Side-chain edits in a minibinder against RuvB

The target was the bacterial ATP-dependent DNA helicase RuvB, possibly a single domain of it.

Target sequence: MITVSIKDEYAEILSNFGNLESAIDLALKRYTIEQITTKIAGLKQKNLNYQNKYKTDYFTFCQKIQQDETFINYIETKVEKLWEIDLSDWEFSYQGIIDWTVKLQTILLV

Starting binder sequence: SRLRRRVRDLLRAARQRGDDPADNLPAHLAETRRRFEALVRQARAEGEVVTPETLRELTRIFEAVMIKAIRSHNFANPRNPDDVRRLQ

Backbone model:
């Protein structure tokens, strides 16, 4: 458990809306949900950008680069020479969507 | 090229190991860098022409991928409040 201090001005105002602890808990929950949701949306957009750039979803792309040398040659010559850098960022985004969704589910149950 | 494929294989293996929270990340990075340099030496010893441009491209790939592995590891396994800032 972490303890933080809040400004007296906030405590006085929030106490007018009900129990201070409850008001703070609601505000923190709402802010946390907003931040997580915004992060997920950004990661989803990055995932969609890579899907459009490479004309495939993440899983299919990963399978093709392991199995299809003709596909790799096409990507390297016509789409992106340094596609491994994009893949690293794409993997981060894809996994980030999953990880932040789990965190969102946790917060929604609090 | 053969070198590029070997570098991709190294990085894939390194990312799998980087997800292990028990790993010493600075030692893992140093070992992976040594293996990358060894692959370049091996390719030259095998007669492959490794141009400066190719080496720059492969080095750029290596660094970009390892930075992402660090960020993923620090996000998943924060050891103290400062780890949330994604130490570089």
């Amino acid at each position: 458990m972490i303890t933080v201090s809040i400004k007296d001005e906030y405590a006085e105002i929030l106490s007018n809306f009900g129990n201070l602890e409850s008001a703070i808990d609601l505000a923190l929950k709402r802010y946390t949900i907003e931040q997580i949701t915004t992060k997920i949306a950004g990661l989803k957009q990055k995932n969609l950008n890579y899907q459009n750039k490479y004309k495939t979803d993440y899983f299919t792309f990963c399978q093709k680069i392991q199995q299809d040398e003709t596909f790799i040659n096409y990507i390297e010559t016509k789409v992106e020479k340094l596609w491994e850098i994009d893949l690293s960022d794409w993997e981060f985004s894809y996994q980030g969507i999953i990880d932040w969704t789990v965190k969102l589910q946790t917060i929604l149950l609090v | 090229s053969r070198l590029r494929r070997r570098v991709r294989d190294l990085l894939r293996a390194a990312r799998q190991r980087g997800d292990d929270p028990a790993d010493n990340l600075p030692a893992h990075l140093a070992e992976t860098r040594r293996r990358f340099e060894a692959l370049v030496r091996q390719a030259r010893a095998e007669g492959e022409v490794v141009t400066p441009e190719t080496l720059r491209e492969l080095t750029r790939i290596f660094e970009a991928v390892m930075i992402k592995a660090i960020r993923s590891h620090n996000f998943a396994n924060p050891r103290n409040p400062d780890d949330v800032r994604r130490l570089q």

All structures and effects on binding described here were computed rather than measured.

The first variant made the edit I61K in the starting binder, which served as the initial baseline. I61, in the binder's third helix, rested against target L82, E84 and I85. The variant scored far below the baseline and was discarded. The model could not place it reliably on the target, probably because a charged, flexible lysine was a poor substitute for isoleucine against the nonpolar L82 and I85.

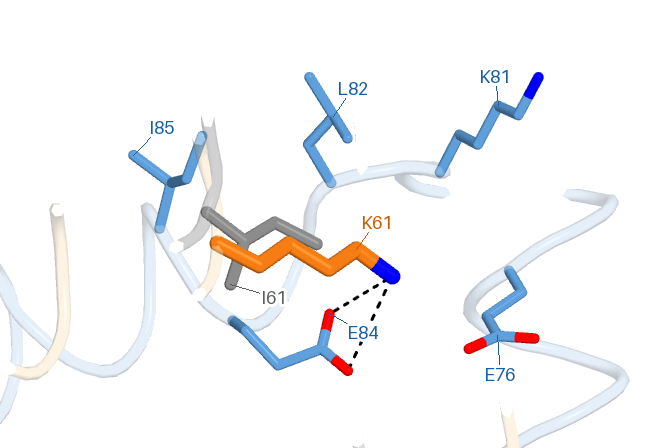
I61K, with the old side chain in gray, the new one in orange, and target E76, K81, L82, E84 and I85 in blue. These views use one predicted model apiece and draw its polar contacts as dashes; the text goes by what most predictions agree on, which may be fewer bonds.

D19R changed a first-helix residue that had no consistent contact with the target. By the model, this variant was more likely to bind, and it became the baseline. The arginine only grazed target Q95, which explained little. Removing a negative charge near an acidic target surface may have mattered more than any new contact.

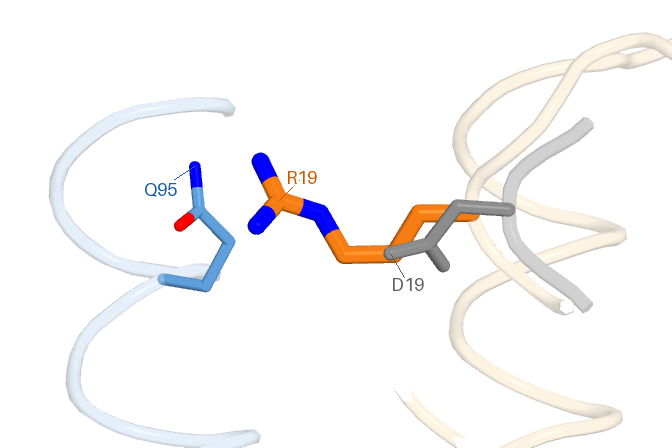
D19R beside target Q95.

R60D reversed the charge of a third-helix residue in light contact with target L82 and I85. The score fell far below the baseline, so R60 stayed. No dependable arrangement of the complex emerged. Such light contacts hardly accounted for the loss, but aspartate may have been repelled by acidic target residues such as E84.

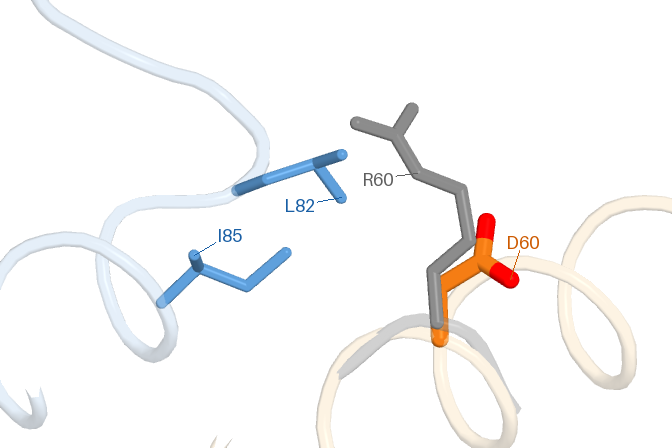
R60D with target L82 and I85.

K68T shortened a third-helix side chain that lay against target S88, D89 and F92 and formed a salt bridge with D89. It scored above the baseline and was carried forward. Threonine gave up the salt bridge but still touched S88 and F92, and it added a hydrogen bond to S88. Elsewhere, binder R15 gained contact with target S88 and binder S72 with target F92, while binder V65 drew away from S88. A compact polar residue apparently suited this spot better than a long charged one.

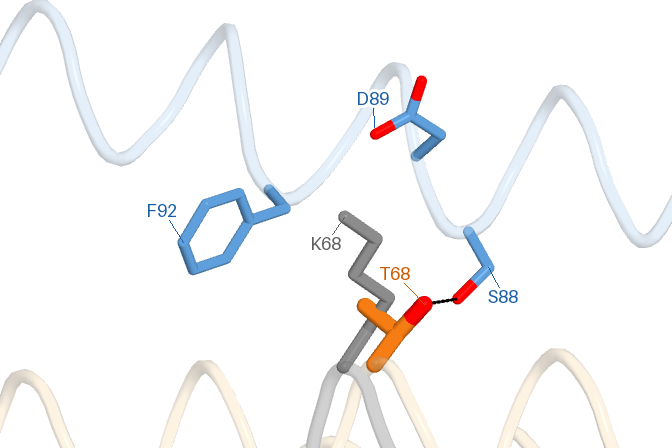
K68T among target S88, D89 and F92.

In the first helix, R8Q replaced an arginine that leaned on target W83 and E84 and formed a salt bridge with the latter. The model rated the variant less likely to bind, and R8 was retained. Glutamine reached both residues and hydrogen-bonded to E84, while binder R4 and R5 gained contacts and R60 and S72 lost some. A neutral hydrogen bond probably could not replace the attraction between opposite charges.

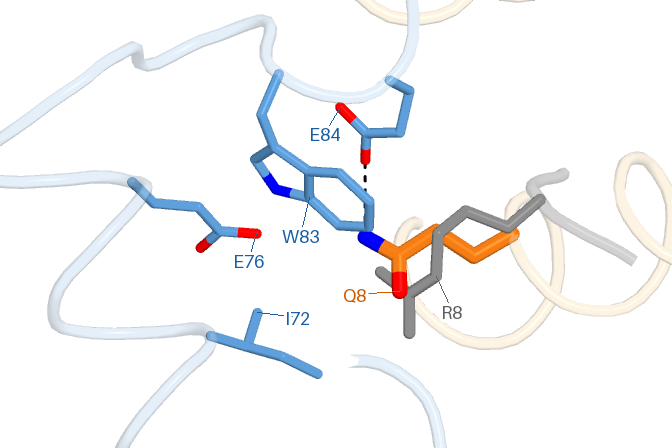
R8Q with target I72, E76, W83 and E84.

R15M/E57D edited two helices at once. R15, in the first, touched target S88 and formed a salt bridge with E91; E57, in the third, lay against target K81 and L82 and paired with the charge of K81. This variant scored above the baseline, and both edits were kept. M15 had no lasting target contact, whereas D57 preserved the K81 salt bridge and the L82 contact. Binder R4 also settled against target E76, and binder V65 against target S88. Neither edit was tested alone on that baseline, so the gain could not be assigned to either.

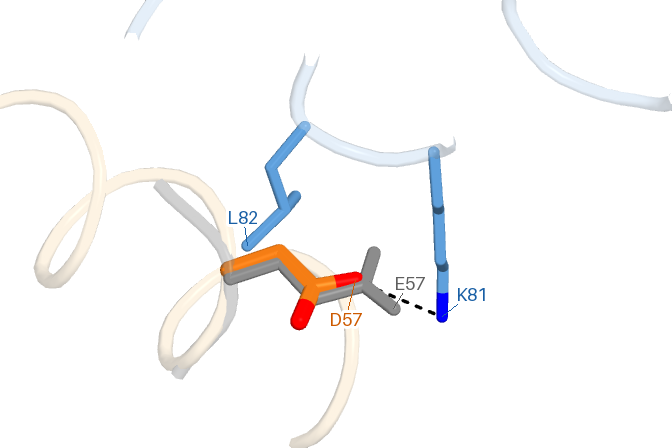
E57D next to target K81 and L82.

A64H put a ring in place of a small third-helix residue that touched target I85. The variant scored about level with the baseline and was not adopted. Histidine also rested on I85, while binder R4 lost its packing against target E76. The position seemed to have room for more bulk without rewarding it.

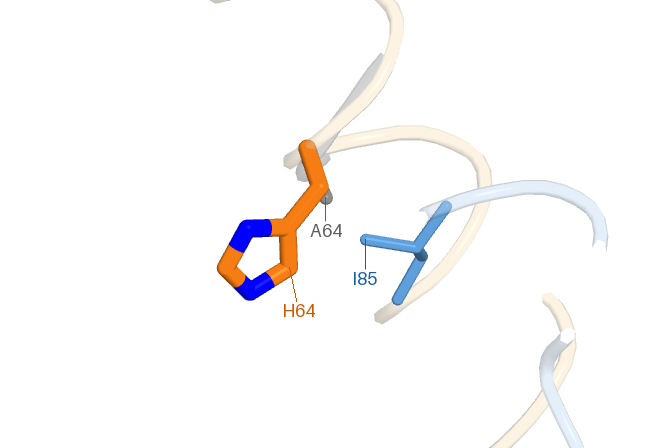
A64H against target I85.

I61G removed the third-helix side chain that met target L82, E84 and I85. By the model, binding became far less likely, and the edit was dropped. The prediction gave no trustworthy placement of the binder. Glycine offered no side chain to cover the nonpolar patch, and its backbone flexibility may also have destabilized the helix.

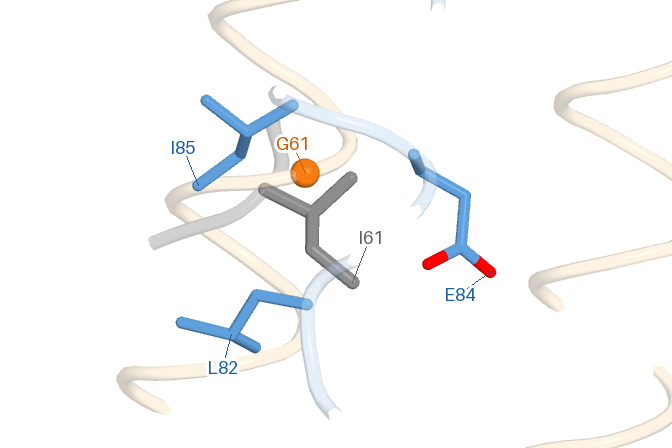
I61G with target L82, E84 and I85.

E53D trimmed one carbon from a third-helix glutamate that formed a salt bridge with target K81. The score hardly moved, and the baseline kept E53. Aspartate made no persistent contact, so this bridge appeared dispensable, perhaps because binder D57 also paired with the same lysine.

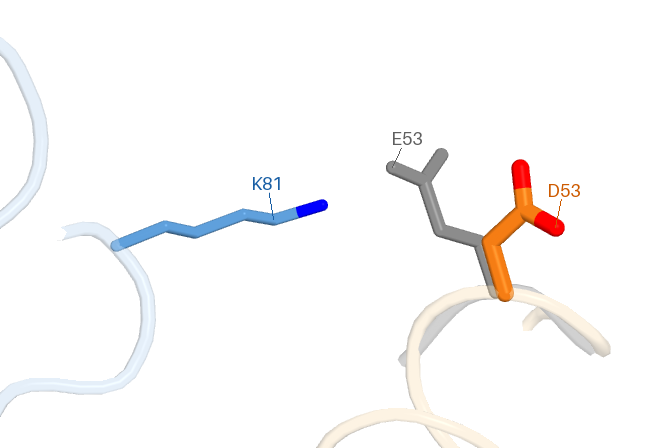
E53D near target K81.

S72F placed an aromatic ring in the third helix, where serine had touched target F92. This variant was more likely to bind, by the model, and took over as the baseline. The phenylalanine spread across target E91, F92 and Q95, although binder V65 lost its packing with target S88, and binder T68 with target F92. Broader coverage, including contact between two aromatic side chains, probably outweighed those losses.

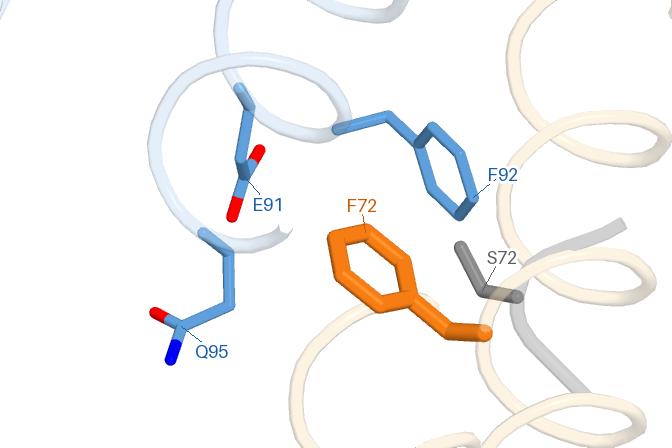
S72F with target E91, F92 and Q95.

I61F brought the same ring to the third-helix position that contacted target L82, E84 and I85. It scored far below the baseline and was set aside. Phenylalanine kept E84 and I85 but lost L82, and the hydrogen bond from binder T68 to target S88 disappeared. New contacts from binder M15 and R19 did not compensate. Being hydrophobic was evidently not enough here, and the branched shape of isoleucine probably mattered too.

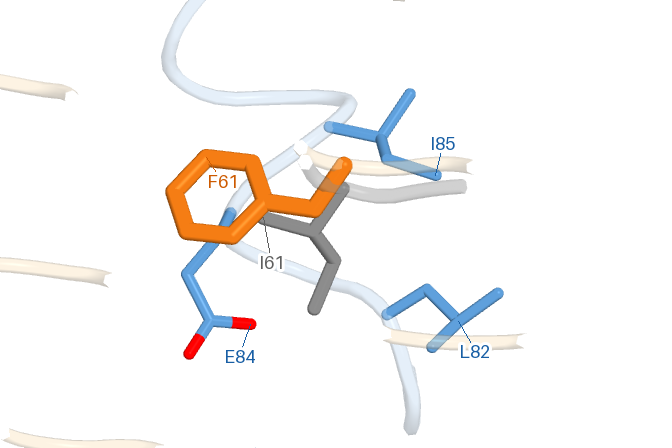
I61F beside target L82, E84 and I85.

T68H enlarged the third-helix residue that touched target S88 and hydrogen-bonded to it. The model judged this variant less likely to bind, so threonine remained. Histidine kept both interactions and also reached target D89, so the contacts alone did not explain the decline. Since threonine had outscored lysine as well, the site may have preferred a small side chain.

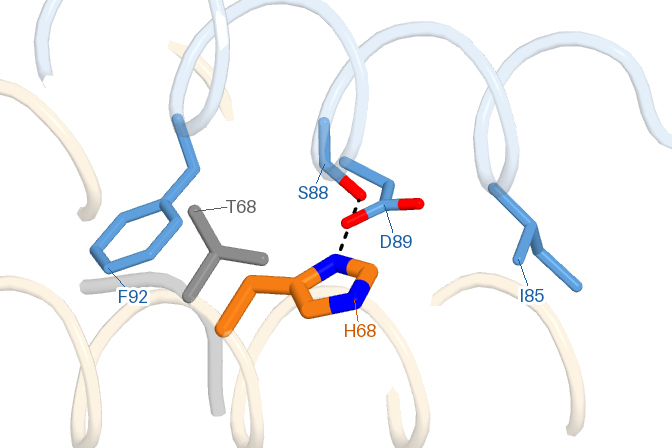
T68H among target I85, S88, D89 and F92.

R71W replaced a third-helix arginine that formed a salt bridge with target D89 and lay along target F92. The result was a score far below the baseline, and the edit was rejected. Tryptophan still met F92 but could not pair with the charge of D89. Arginine probably suited the site because it supplied both a positive charge and a long surface for the aromatic ring to rest on.

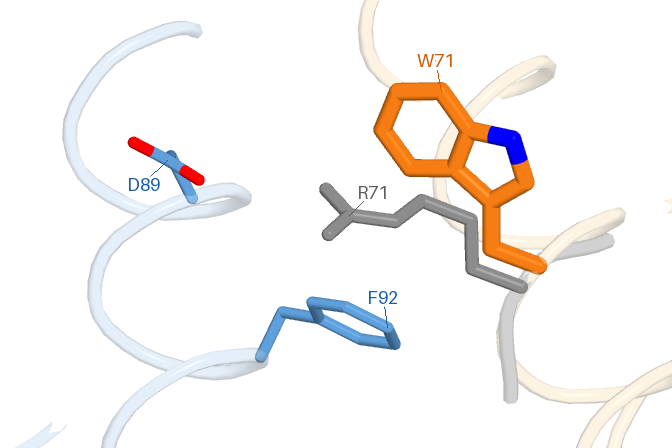
R71W with target D89 and F92.

R12A cut back a first-helix arginine that only brushed target I65 and Q66. By the model, it was about as likely to bind as the baseline, which stayed in place. Alanine had no regular contact with the target, suggesting that those glancing interactions had contributed little.

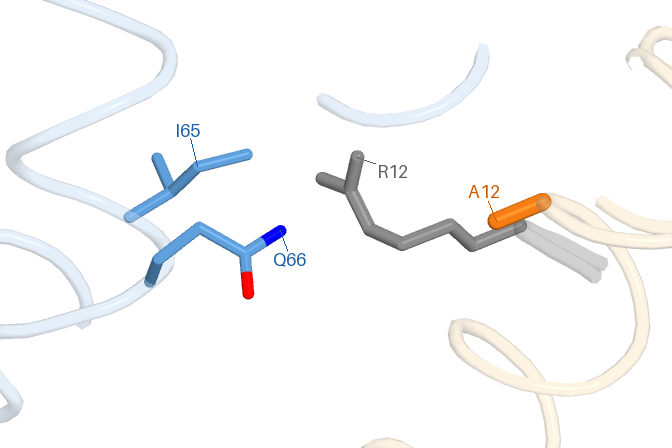
R12A near target I65 and Q66.

R19L exchanged the first-helix arginine, which by then formed a salt bridge with target E91, for a nonpolar residue. The score was essentially unchanged, and R19 was kept. Leucine found no stable partner on the target. That an uncharged residue did as well supported the inference that the earlier gain at this position came mainly from removing aspartate.

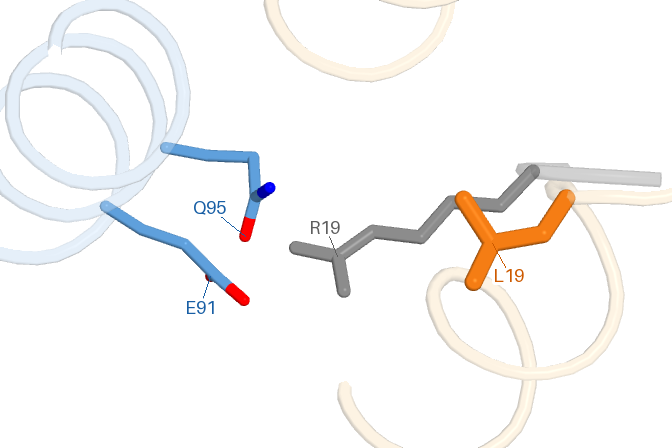
R19L with target E91 and Q95.

V65S introduced a hydroxyl at a third-helix position in marginal contact with target E84 and S88. The variant scored on a par with the baseline and was not carried forward. Serine just reached S88. Binder R19 traded its salt bridge with target E91 for contact with Q95, and binder I61 lost contact with target L82. Position 65 therefore seemed peripheral, and losing the L82 contact was not necessarily costly in itself.

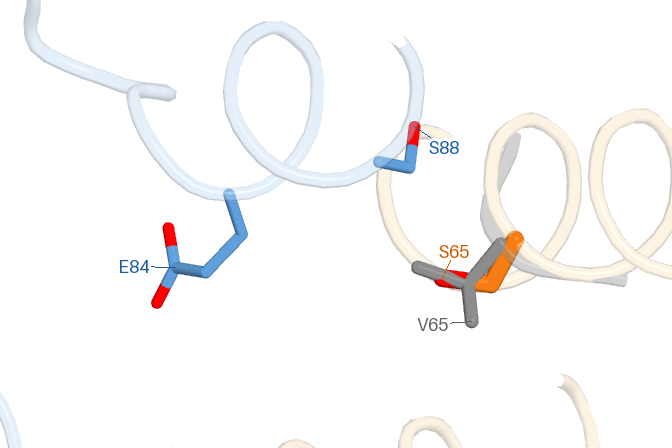
V65S beside target E84 and S88.

D57E/R71P changed two third-helix residues. D57 had a salt bridge with target K81 and touched L82, while R71 had a salt bridge with target D89 and touched F92. The model found the pair far less likely to bind, and neither edit was kept. E57 maintained the interactions with K81 and L82, but P71 no longer engaged the target. The binder shifted, its T68 leaving target S88 and its F72 leaving target E91, while its first helix made new contacts. Proline was the likelier cause, since it removed the charge pair and tends to distort helices, although this variant did not isolate it.

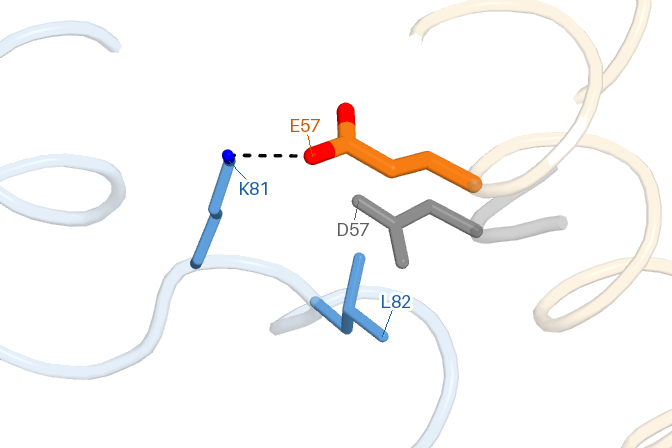
D57E with target K81 and L82.

E53R/I61M also lay within the third helix, where E53 formed a salt bridge with target K81 and I61 sat against target L82, E84 and I85. It scored far below the baseline and was discarded. R53 brought a positive charge close to that of K81, and M61 kept L82 and E84 but lost I85. Binder R8 also stopped packing against target E84, though binder M15 and R19 gained contacts. Charge repulsion, a poorer fit of methionine, or both could have been responsible.

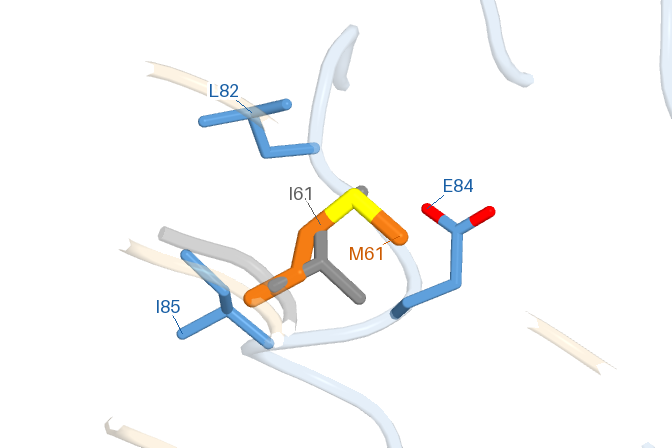
I61M against target L82, E84 and I85.

The best design overall was the baseline established by S72F, carrying R15M/D19R/E57D/K68T/S72F relative to the start. It scored far above the starting binder, and its interface was predicted with confidence.

Final binder sequence: SRLRRRVRDLLRAAMQRGRDPADNLPAHLAETRRRFEALVRQARAEGEVVTPETLRDLTRIFEAVMITAIRFHNFANPRNPDDVRRLQ

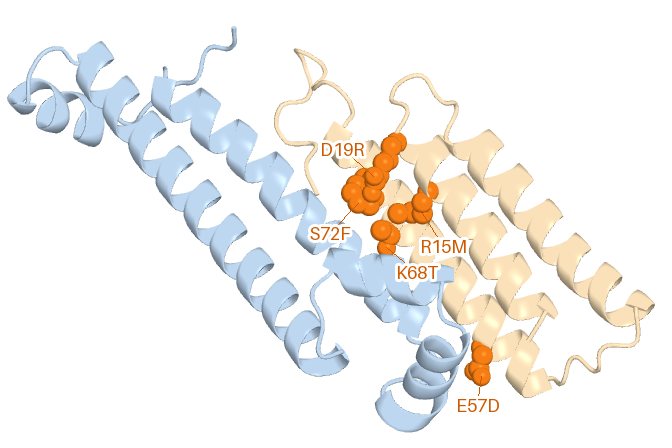
The whole final complex, with the target in pale blue, the binder in pale orange, and side chains that differ from the start as orange spheres.

The predictions favored a third helix that combined close nonpolar packing with well-placed charges. At binder position 61, isoleucine against target L82, E84 and I85 did better than every alternative tried. Position 68 was best served by a small threonine hydrogen-bonded to target S88, position 71 by arginine spanning target D89 and F92, and position 72 by an aromatic ring over target E91, F92 and Q95. Arginine was also preferred at position 60, beside target L82, and at first-helix position 8, paired with target E84. In the final model, binder E53 and D57 paired with target K81, binder R4 with target E76 and E84, and binder F75 lay on target D99, W100 and K103, though R4 and F75 were never edited.

Binder positions 12, 64 and 65 tolerated the edits tried, as did 19 with leucine and 53 with aspartate. The predictions argued against acidic residues at 19 and 60, loss of the positive charge at 8 or 71, larger side chains at 68, and lysine, glycine or phenylalanine at 61. Proline at 71, arginine at 53 and methionine at 61 also looked unfavorable, on the weaker evidence of paired edits.